Editing a nanobody against a cyanobacterial HEAT repeat protein

The surface this nanobody covers runs across several helices of a HEAT repeat protein from Cyanophyceae, and it mixes hydrophobic side chains with polar and charged ones. Every structure and every effect on binding here comes from computational prediction, with nothing measured.

Target sequence: MNEIEIRGHLQSDDPQRRMRGLTALRDYEPEVAVPLLTNLVGDPEVLVRSFVAMGLGRKRSQSGFEALVTMLGDGDANIRAEAASSLALYGEASVPYLRRLFREDVGWLSRHGIIASLMEMSYPDVLLELCKQGLSDRNLLVRETALDGLGSLANTIESDRALELLLPQVDSPQWQLRSRVAHALRHFSDERAEAALEQLRHDRDHRVVATLLDAAF

Starting nanobody: QVQLQESGGGLVQPGGSLRLSCAASGGSYHSRSDSWVRQAPGEGREWVSSILTSGGFTFYADSVKGRFTIARDNVKNTLYLLMDSLKSDDTAVYYCAKSRFFADDGEFDHWGQGTQVTVSS

Backbone model:
């Protein structure tokens, strides 16, 4: 699809045509793609705005960064989470915005997404900080993601701190958290982790024990 | 690293139905889209369908729209492809894949082993 056809799609009243135009921008340089993406940051369709946020993560530029920062204030929680995930791809410059959003967003989805994005990046001190906060989150999925994040720190300078935060969760009353901590502990080469895994192998809840059997891979 | 394993493939007659499953193990990976991609013998990989992790929005290639349904069970961490009205052109190895971006095969970070679907009369 050439640039003229893309512009026509982006001006359509049909959201599906607008999304096809945005997808086609993946083949274009940021100088072409970013202005066209940023024109749609205010699109009435949530899904179109989601494509805009993802596109700005792929086609990085200073103006794209600024547009994503604006989208962190979107009324829809899916868009705030998507914008945060794309902003994370810009690296260290995004960190103050991600920390602020994690602390302030009433929606759990962005907090989950921020931890998950940092797991794919190289900022172990920031990830540890947010996982520590996430362990006491109201939302179970955020707590589970925090345990996953701590597991991902096993081969980093934060390994000992991450393990210290994981070990108490072996005794969590919630089987979901005990299952996640079992998964996370397998990343560590430490006698404390081995002892904790042996305890979880004999867990009262069969779903926790099953996690250890399935994780043989 | 996360490992992906597909299942549910097989031999089916034209017009038949199958359900493919993709199970994730070996660690967590936060994808922003989960996808099915297929490869017929001697052909390149063809994107089939995607589901966005945020909001659960679904997308389909024109060749499968209206016949295939992608779904995700977040509790079991399992991706599904429900295939109806199968045609001989649907014969391929089907892969699940995870990406940090929408549906671009150049950005798939993790791939499964594949499951064979064969549609023949």
């Amino acid at each position: 699809m050439n640039e003229i056809e893309i512009r026509g799609h982006l001006q359509s009243d049909d959201p599906q045509r607008r999304m096809r135009g945005l997808t086609a921008l993946r083949d274009y340089e940021p100088e072409v793609a970013v202005p066209l993406l940023t024109n749609l940051v205010g699109d009435p369709e949530v899904l179109v705005r989601s494509f805009v946020a993802m596109g700005l993560g792929r086609k990085r530029s200073q103006s794209g960064f600024e547009a994503l920062v604006t989208m962190l204030g979107d009324g829809d929680a899916n868009i705030r989470a998507e914008a945060a995930s794309s902003l994370a791809l810009y690296g260290e410059a995004s960190v103050p915005y991600l920390r602020r959003l994690f602390r302030e967003d009433v929606g759990w989805l962005s907090r989950h997404g921020i931890i998950a994005s940092l797991m794919e990046m190289s900022y172990p001190d920031v990830l540890l900080e947010l996982c520590k906060q996430g362990l006491s989150d109201r939302n179970l999925l955020v707590r589970e993601t925090a345990l996953d994040g701590l597991g991902s720190l096993a081969n980093t300078i934060e390994s000992d701190r991450a393990l210290e935060l994981l070990l108490p969760q072996v005794d969590s009353p919630q089987w979901q958290l005990r299952s996640r901590v079992a998964h996370a502990l397998r990343h560590f080469s430490d006698e404390r982790a081995e002892a904790a895994l042996e305890q979880l192998r004999h867990d009262r809840d069969h779903r926790v024990v099953a996690t250890l059997l399935d994780a043989a891979f | 690293q996360v490992q992906l394993q597909e299942s549910g493939g097989g031999l089916v007659q034209p017009g038949g139905s199958l359900r493919l499953s993709c199970a994730a193990s070996g660690g967590s990976y936060h994808s922003r889209s989960d996808s099915w991609v297929r490869q017929a013998p001697g052909e390149g990989r063809e994107w089939v369908s995607s589901i966005l992790t945020s909001g659960g929005f679904t997308f389909y290639a024109d060749s499968v729209k209206g016949r295939f349904t992608i779904a995700r069970d977040n509790v079991k961490n399992t991706l599904y492809l429900l295939m109806d009205s199968l045609k001989s052109d649907d014969t391929a190895v089907y892969y699940c894949a995870k990406s940090r971006f929408f549906a671009d095969d150049g950005e798939f970070d993790h791939w499964g082993q594949g499951t064979q679907v064969t549609v023949s009369s």

Numbering runs sequentially along each chain and follows no antibody scheme. Each mutant is built on and compared with the current lead, which at first is the starting nanobody.

The first mutant has E to L at position 107, in CDR3, and is predicted to underperform the current lead. Binder E107 forms a salt bridge with target R58, which leucine cannot do. The mutant cannot be placed reliably on the target, so whether the missing charge or the added hydrophobic group is responsible remains open.

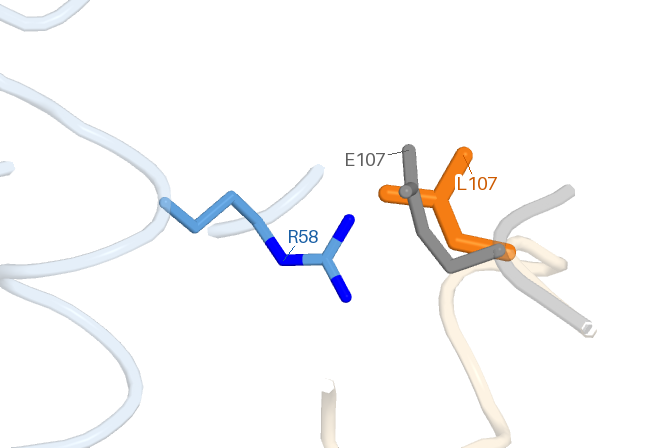
E to L at position 107, overlaid on the earlier pose, with the old side chain gray, the new one orange and target R58 blue. Here and below, any dashes link polar atoms that lie close in one sampled model; the text goes by what most predictions agree on, which may be fewer bonds.

The mutant with F to H at position 59 and F to W at position 101 is a weaker predicted binder than the current lead. In CDR2, F59 rests against target L47 and F51, while in CDR3, F101 lies against target R58 and L89. Histidine is more polar and tryptophan bulkier, but with both edits together and no trustworthy pose, neither can be singled out.

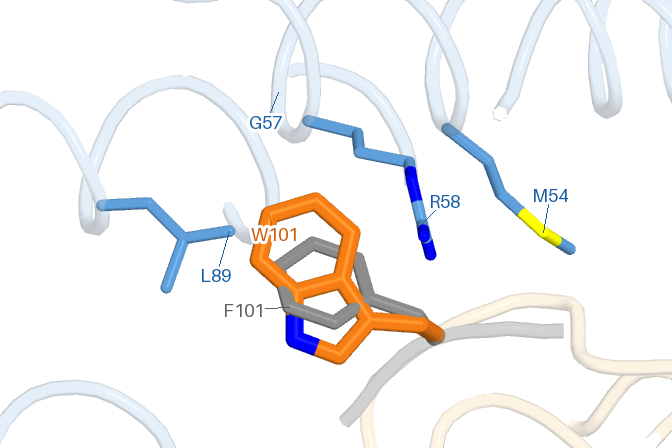
F to W at position 101, with target M54, G57, R58 and L89.

With L to V at position 52, modelled binding is weaker than for the current lead. This CDR2 leucine touches target M54. Valine is shorter and may not reach the methionine, though the mutant's placement is too uncertain to confirm that.

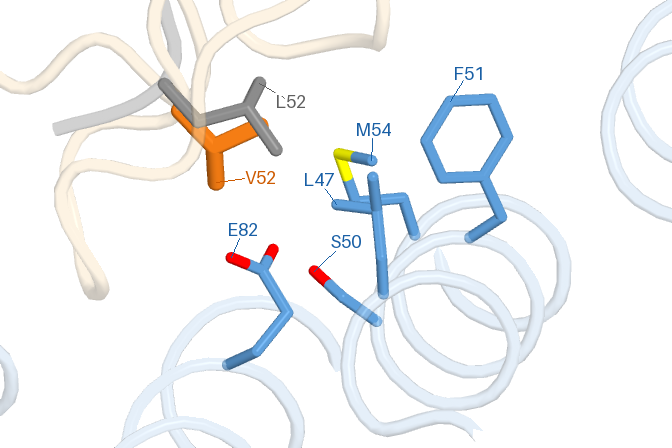
L to V at position 52, with target L47, S50, F51, M54 and E82.

Swap E to N at position 107 and the nanobody ends up a stronger predicted binder, becoming the current lead. The salt bridge to target R58 goes, and asparagine finds no lasting partner. Elsewhere, binder S54 gains a hydrogen bond to target N78, binder R100 a salt bridge to target E120, and binder F101 a contact with target G57. Since leucine also removes the charge yet fares worse, my inference is that a small polar residue here helps the loops settle.

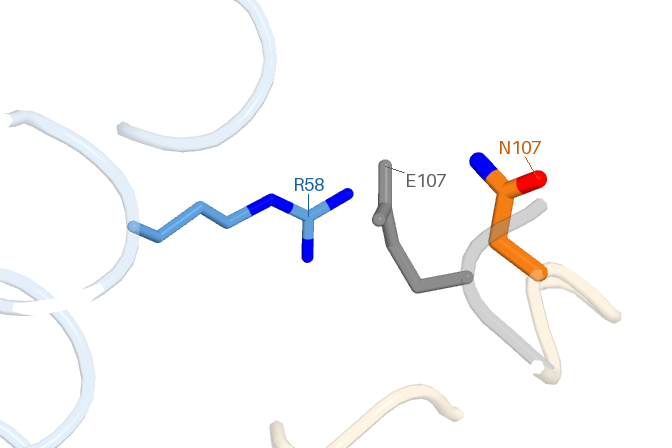
E to N at position 107 near target R58, with the old binder overlaid on the new pose.

F to W at position 57 plus F to T at position 101, against the current lead: predicted to be much weaker. In the lead, F57 of CDR2 sits on target V46 and L47, and binder F101 covers target G57, R58 and L89. One edit enlarges a ring and the other removes one. No dependable pose emerges, and this mutant alone cannot separate their effects.

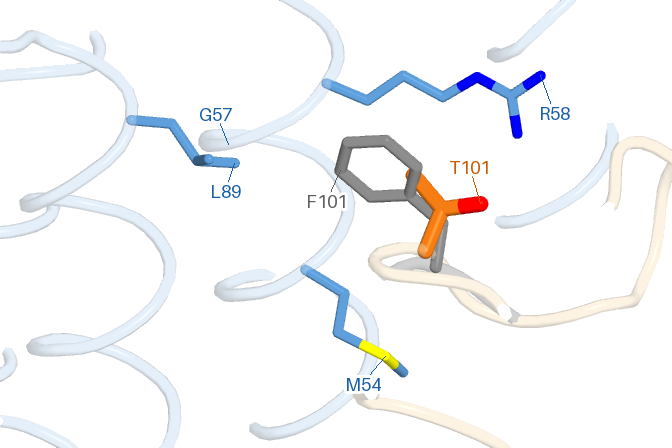
F to T at position 101, overlaid on the earlier pose, with target M54, G57, R58 and L89.

Given H to R at position 30, the binder is predicted to fall far below the current lead. This CDR1 histidine hydrogen bonds to target S85, nestles against target A116 and S117, and makes a backbone hydrogen bond to target E120. Long, charged arginine probably fits poorly among those small side chains, although its own position is unresolved.

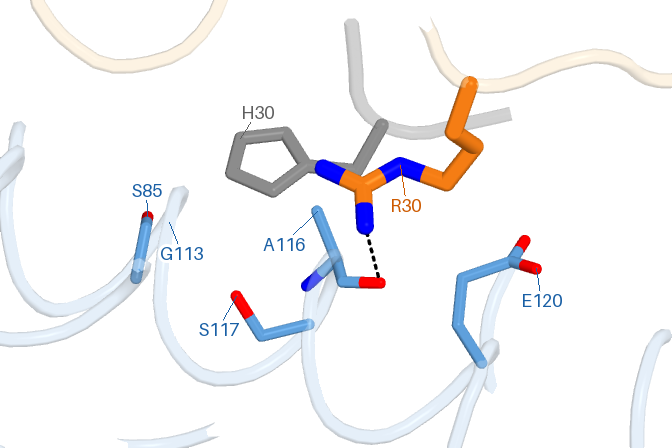
H to R at position 30, with target S85, G113, A116, S117 and E120.

The mutant with only F to W at position 57 is a much stronger predicted binder than the current lead and replaces it. Tryptophan keeps the contacts with target V46 and L47 and also reaches target N78, so the larger ring seems to cover surface that phenylalanine leaves open. This also points to threonine at position 101 as the harmful edit in the earlier pair.

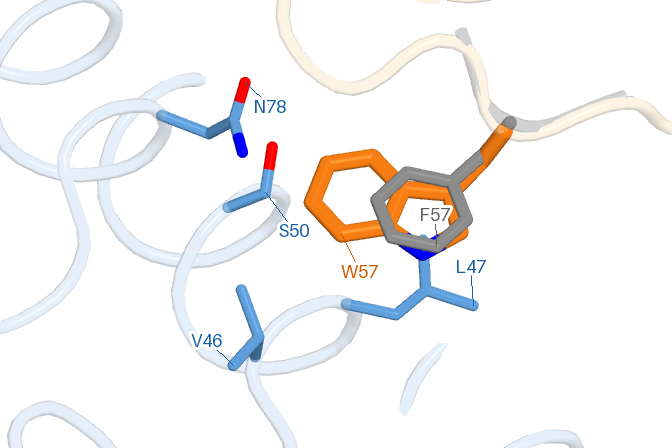
F to W at position 57, with target V46, L47, S50 and N78.

With D to S at position 104, computed binding is weaker than for the current lead. This CDR3 aspartate only grazes target R26 in the lead, though the two form a salt bridge in the starting design. Serine makes no consistent contact. Attraction between opposite charges plausibly helps even when the pairing is loose.

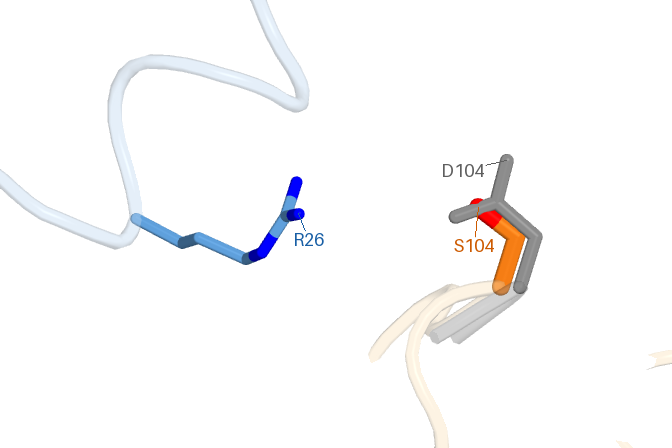
D to S at position 104, with target R26.

Swap in S to Y at position 28 and S to I at position 54, and predicted binding ends up stronger, so both edits join the current lead. In CDR1, S28 merely brushes target M119 and E120, whereas tyrosine lies against target A116 and M119. In CDR2, S54 skims target N78 and E82, whereas isoleucine sits against both and against target A81. Each larger side chain appears to fill a gap, but the credit belongs to the pair.

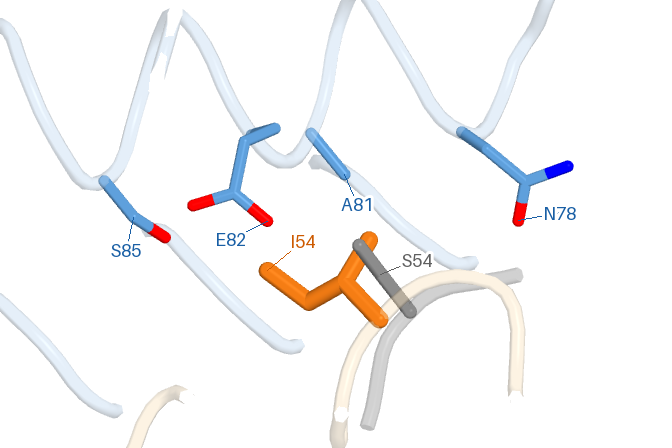
S to I at position 54, with target N78, A81, E82 and S85.

H to G at position 30, against the current lead: much weaker in the prediction. Without a side chain, the hydrogen bond to target S85 and the contacts with target A116 and S117 disappear, leaving a faint touch on target E120. Binder Y28 also leaves target A116 and M119, with binder Y29 taking over at the methionine, and binder L52 loses target F51. Since arginine fares badly too, histidine's particular shape and hydrogen bonding seem to matter.

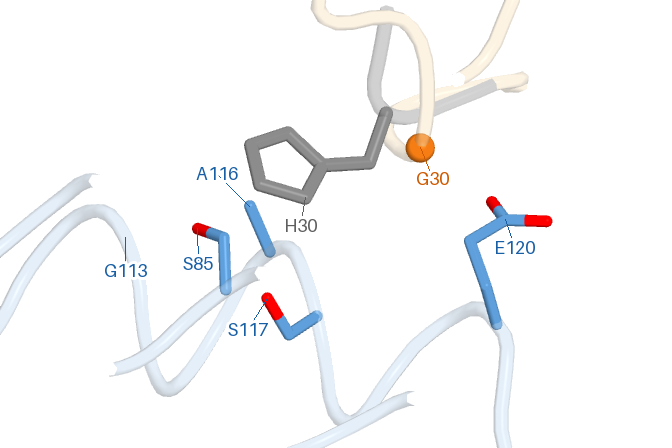
H to G at position 30, with target S85, G113, A116, S117 and E120.

Carrying G to K at position 55, the binder is expected to underperform the current lead by a wide margin. This CDR2 glycine makes a backbone hydrogen bond to target N78, a residue that lysine hardly contacts. The whole pose moves: binder L52 loses target F51, binder F59 loses target M19, and binder Y29 picks up target E120. There may simply be no room for a side chain here.

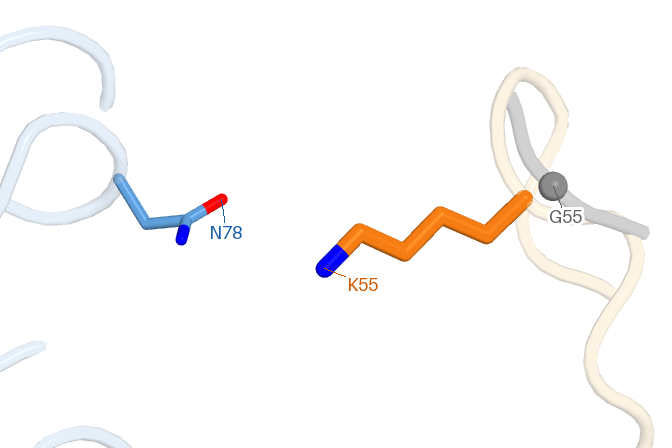
G to K at position 55 near target N78, with the old binder overlaid on the new pose.

The mutant with W back to F at position 57 is a weaker predicted binder than the current lead. Tryptophan now spans target V46, L47, S50 and N78, and phenylalanine keeps only V46 and L47. Binder L52 and F102 also lose target F51 and T23 respectively, and binder D104 loses the salt bridge it makes with target R26 in this lead. The larger ring may therefore help seat CDR3 as well as its own loop.

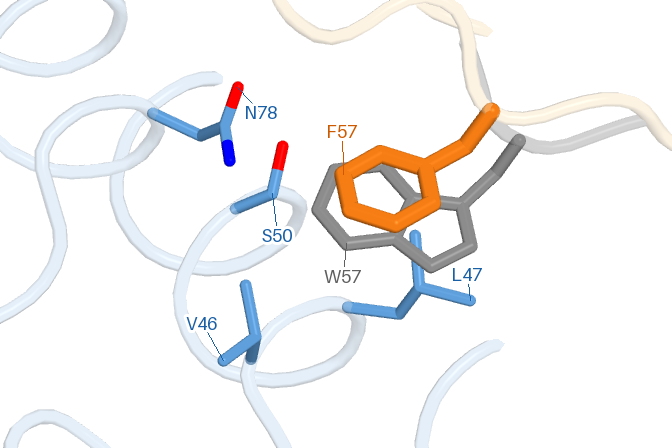
W to F at position 57, with target V46, L47, S50 and N78.

With I to T at position 54, predicted binding is weaker than for the current lead. Threonine holds on to target N78 but gives up target A81 and E82, and binder L52 slips off target F51. Both side chains are beta-branched, which suggests that isoleucine's extra nonpolar bulk is what counts, even beside polar residues.

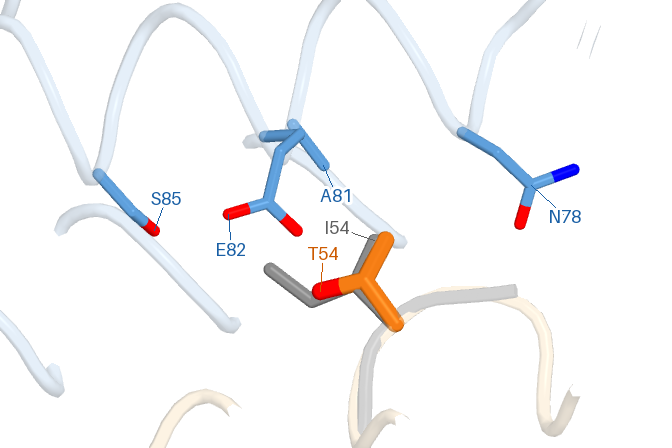
I to T at position 54, with target N78, A81, E82 and S85.

Swap G to D at position 55 and the nanobody ends up a far weaker predicted binder. Aspartate hydrogen bonds to target S50 and leans on target N78, but it forfeits glycine's backbone hydrogen bond and puts a negative charge near target E82. Binder L52, I54 and W57 lose target F51, N78 and V46 respectively. Repulsion may contribute, but positively charged lysine also does badly, so crowding or a need for glycine's backbone flexibility better explains both.

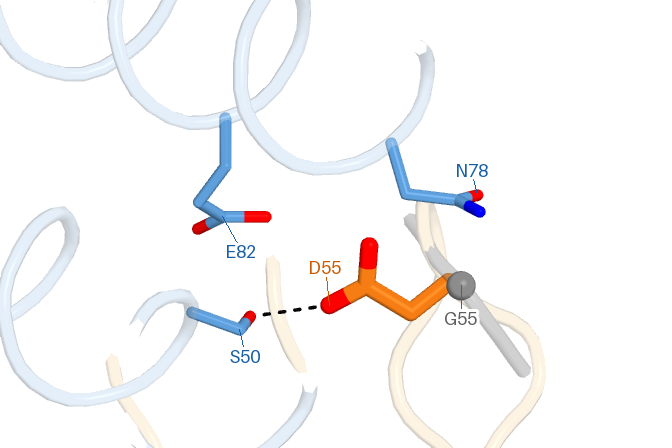
G to D at position 55, with target S50, N78 and E82.

F to V at position 59, against the current lead: computed to be much weaker. The phenylalanine ring lies across a hydrophobic patch of target M19, L47 and F51. Valine keeps no stable contact, and binder L52 again loses target F51. Being hydrophobic is apparently not enough without the ring's reach.

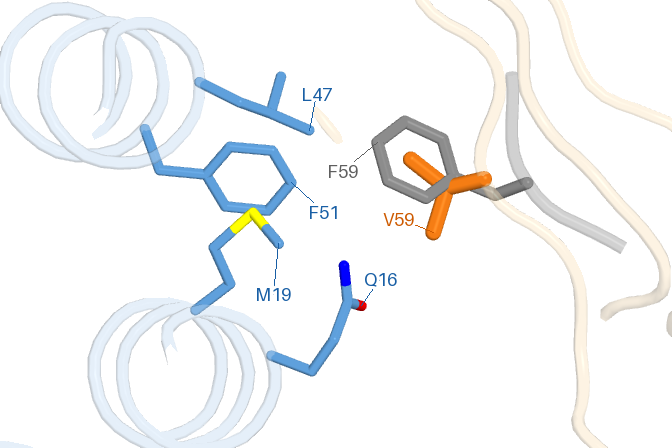
F to V at position 59, with target Q16, M19, L47 and F51.

Given F to R at position 101, the binder is predicted to perform far worse than the current lead. Phenylalanine fits among target M54, G57, R58 and L89. Arginine would bring a positive charge into this largely nonpolar spot, beside target R58, though the mutant has no reliable pose to show it. Together with the threonine result, this suggests that losing the hydrophobic ring is the shared problem.

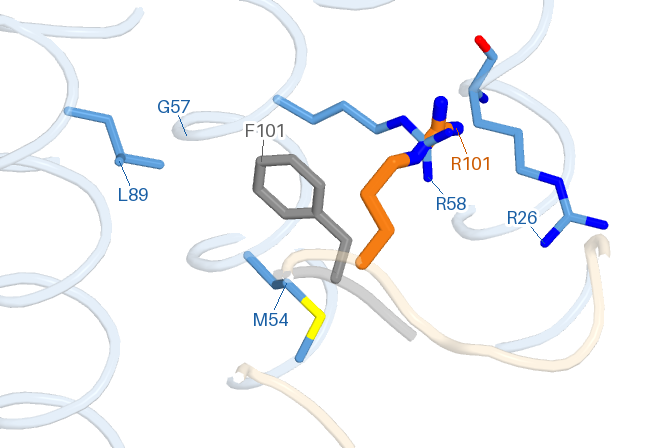
F to R at position 101, overlaid on the earlier pose, with target R26, M54, G57, R58 and L89.

The best design overall carries S to Y at position 28, S to I at position 54, F to W at position 57 and E to N at position 107. It is predicted to bind far better than the starting nanobody, and its interface is modelled with confidence.

Final nanobody: QVQLQESGGGLVQPGGSLRLSCAASGGYYHSRSDSWVRQAPGEGREWVSSILTIGGWTFYADSVKGRFTIARDNVKNTLYLLMDSLKSDDTAVYYCAKSRFFADDGNFDHWGQGTQVTVSS

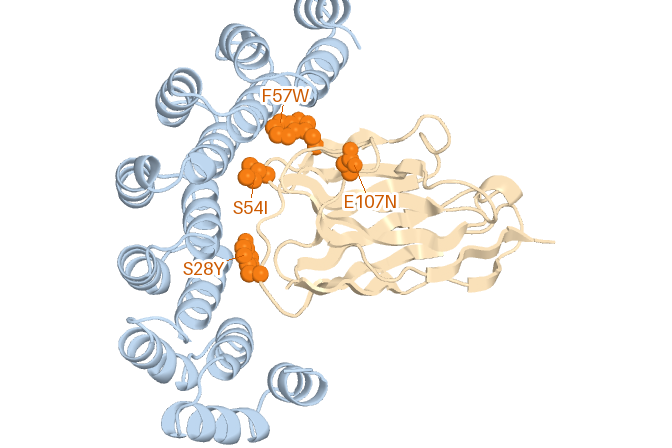
The final complex, with the target pale blue, the binder pale orange and the side chains that differ from the start as orange spheres.

For this target, the predictions favor aromatic side chains on the hydrophobic patches: binder W57 over target V46 and L47, binder F59 over target M19, L47 and F51, and binder F101 among target M54, G57, R58 and L89. They also favor histidine at position 30, hydrogen bonded to target S85, and glycine at position 55, close against target N78. Binder Y28 and I54 help as a pair, with isoleucine preferred to threonine at position 54, and leucine is preferred to valine at position 52.

Among the charged contacts, the predictions favor keeping an acid at position 104, facing target R26. Binder R32 and R100 pair with target E82 and E120 respectively, though no mutant tests them. Position 107 does best with neutral, polar asparagine, despite the salt bridge it gives up. The edits to avoid, on these predictions, are those that shrink the packing residues or make them polar, replace the histidine at position 30, put leucine at position 107, or add a side chain of either charge at position 55.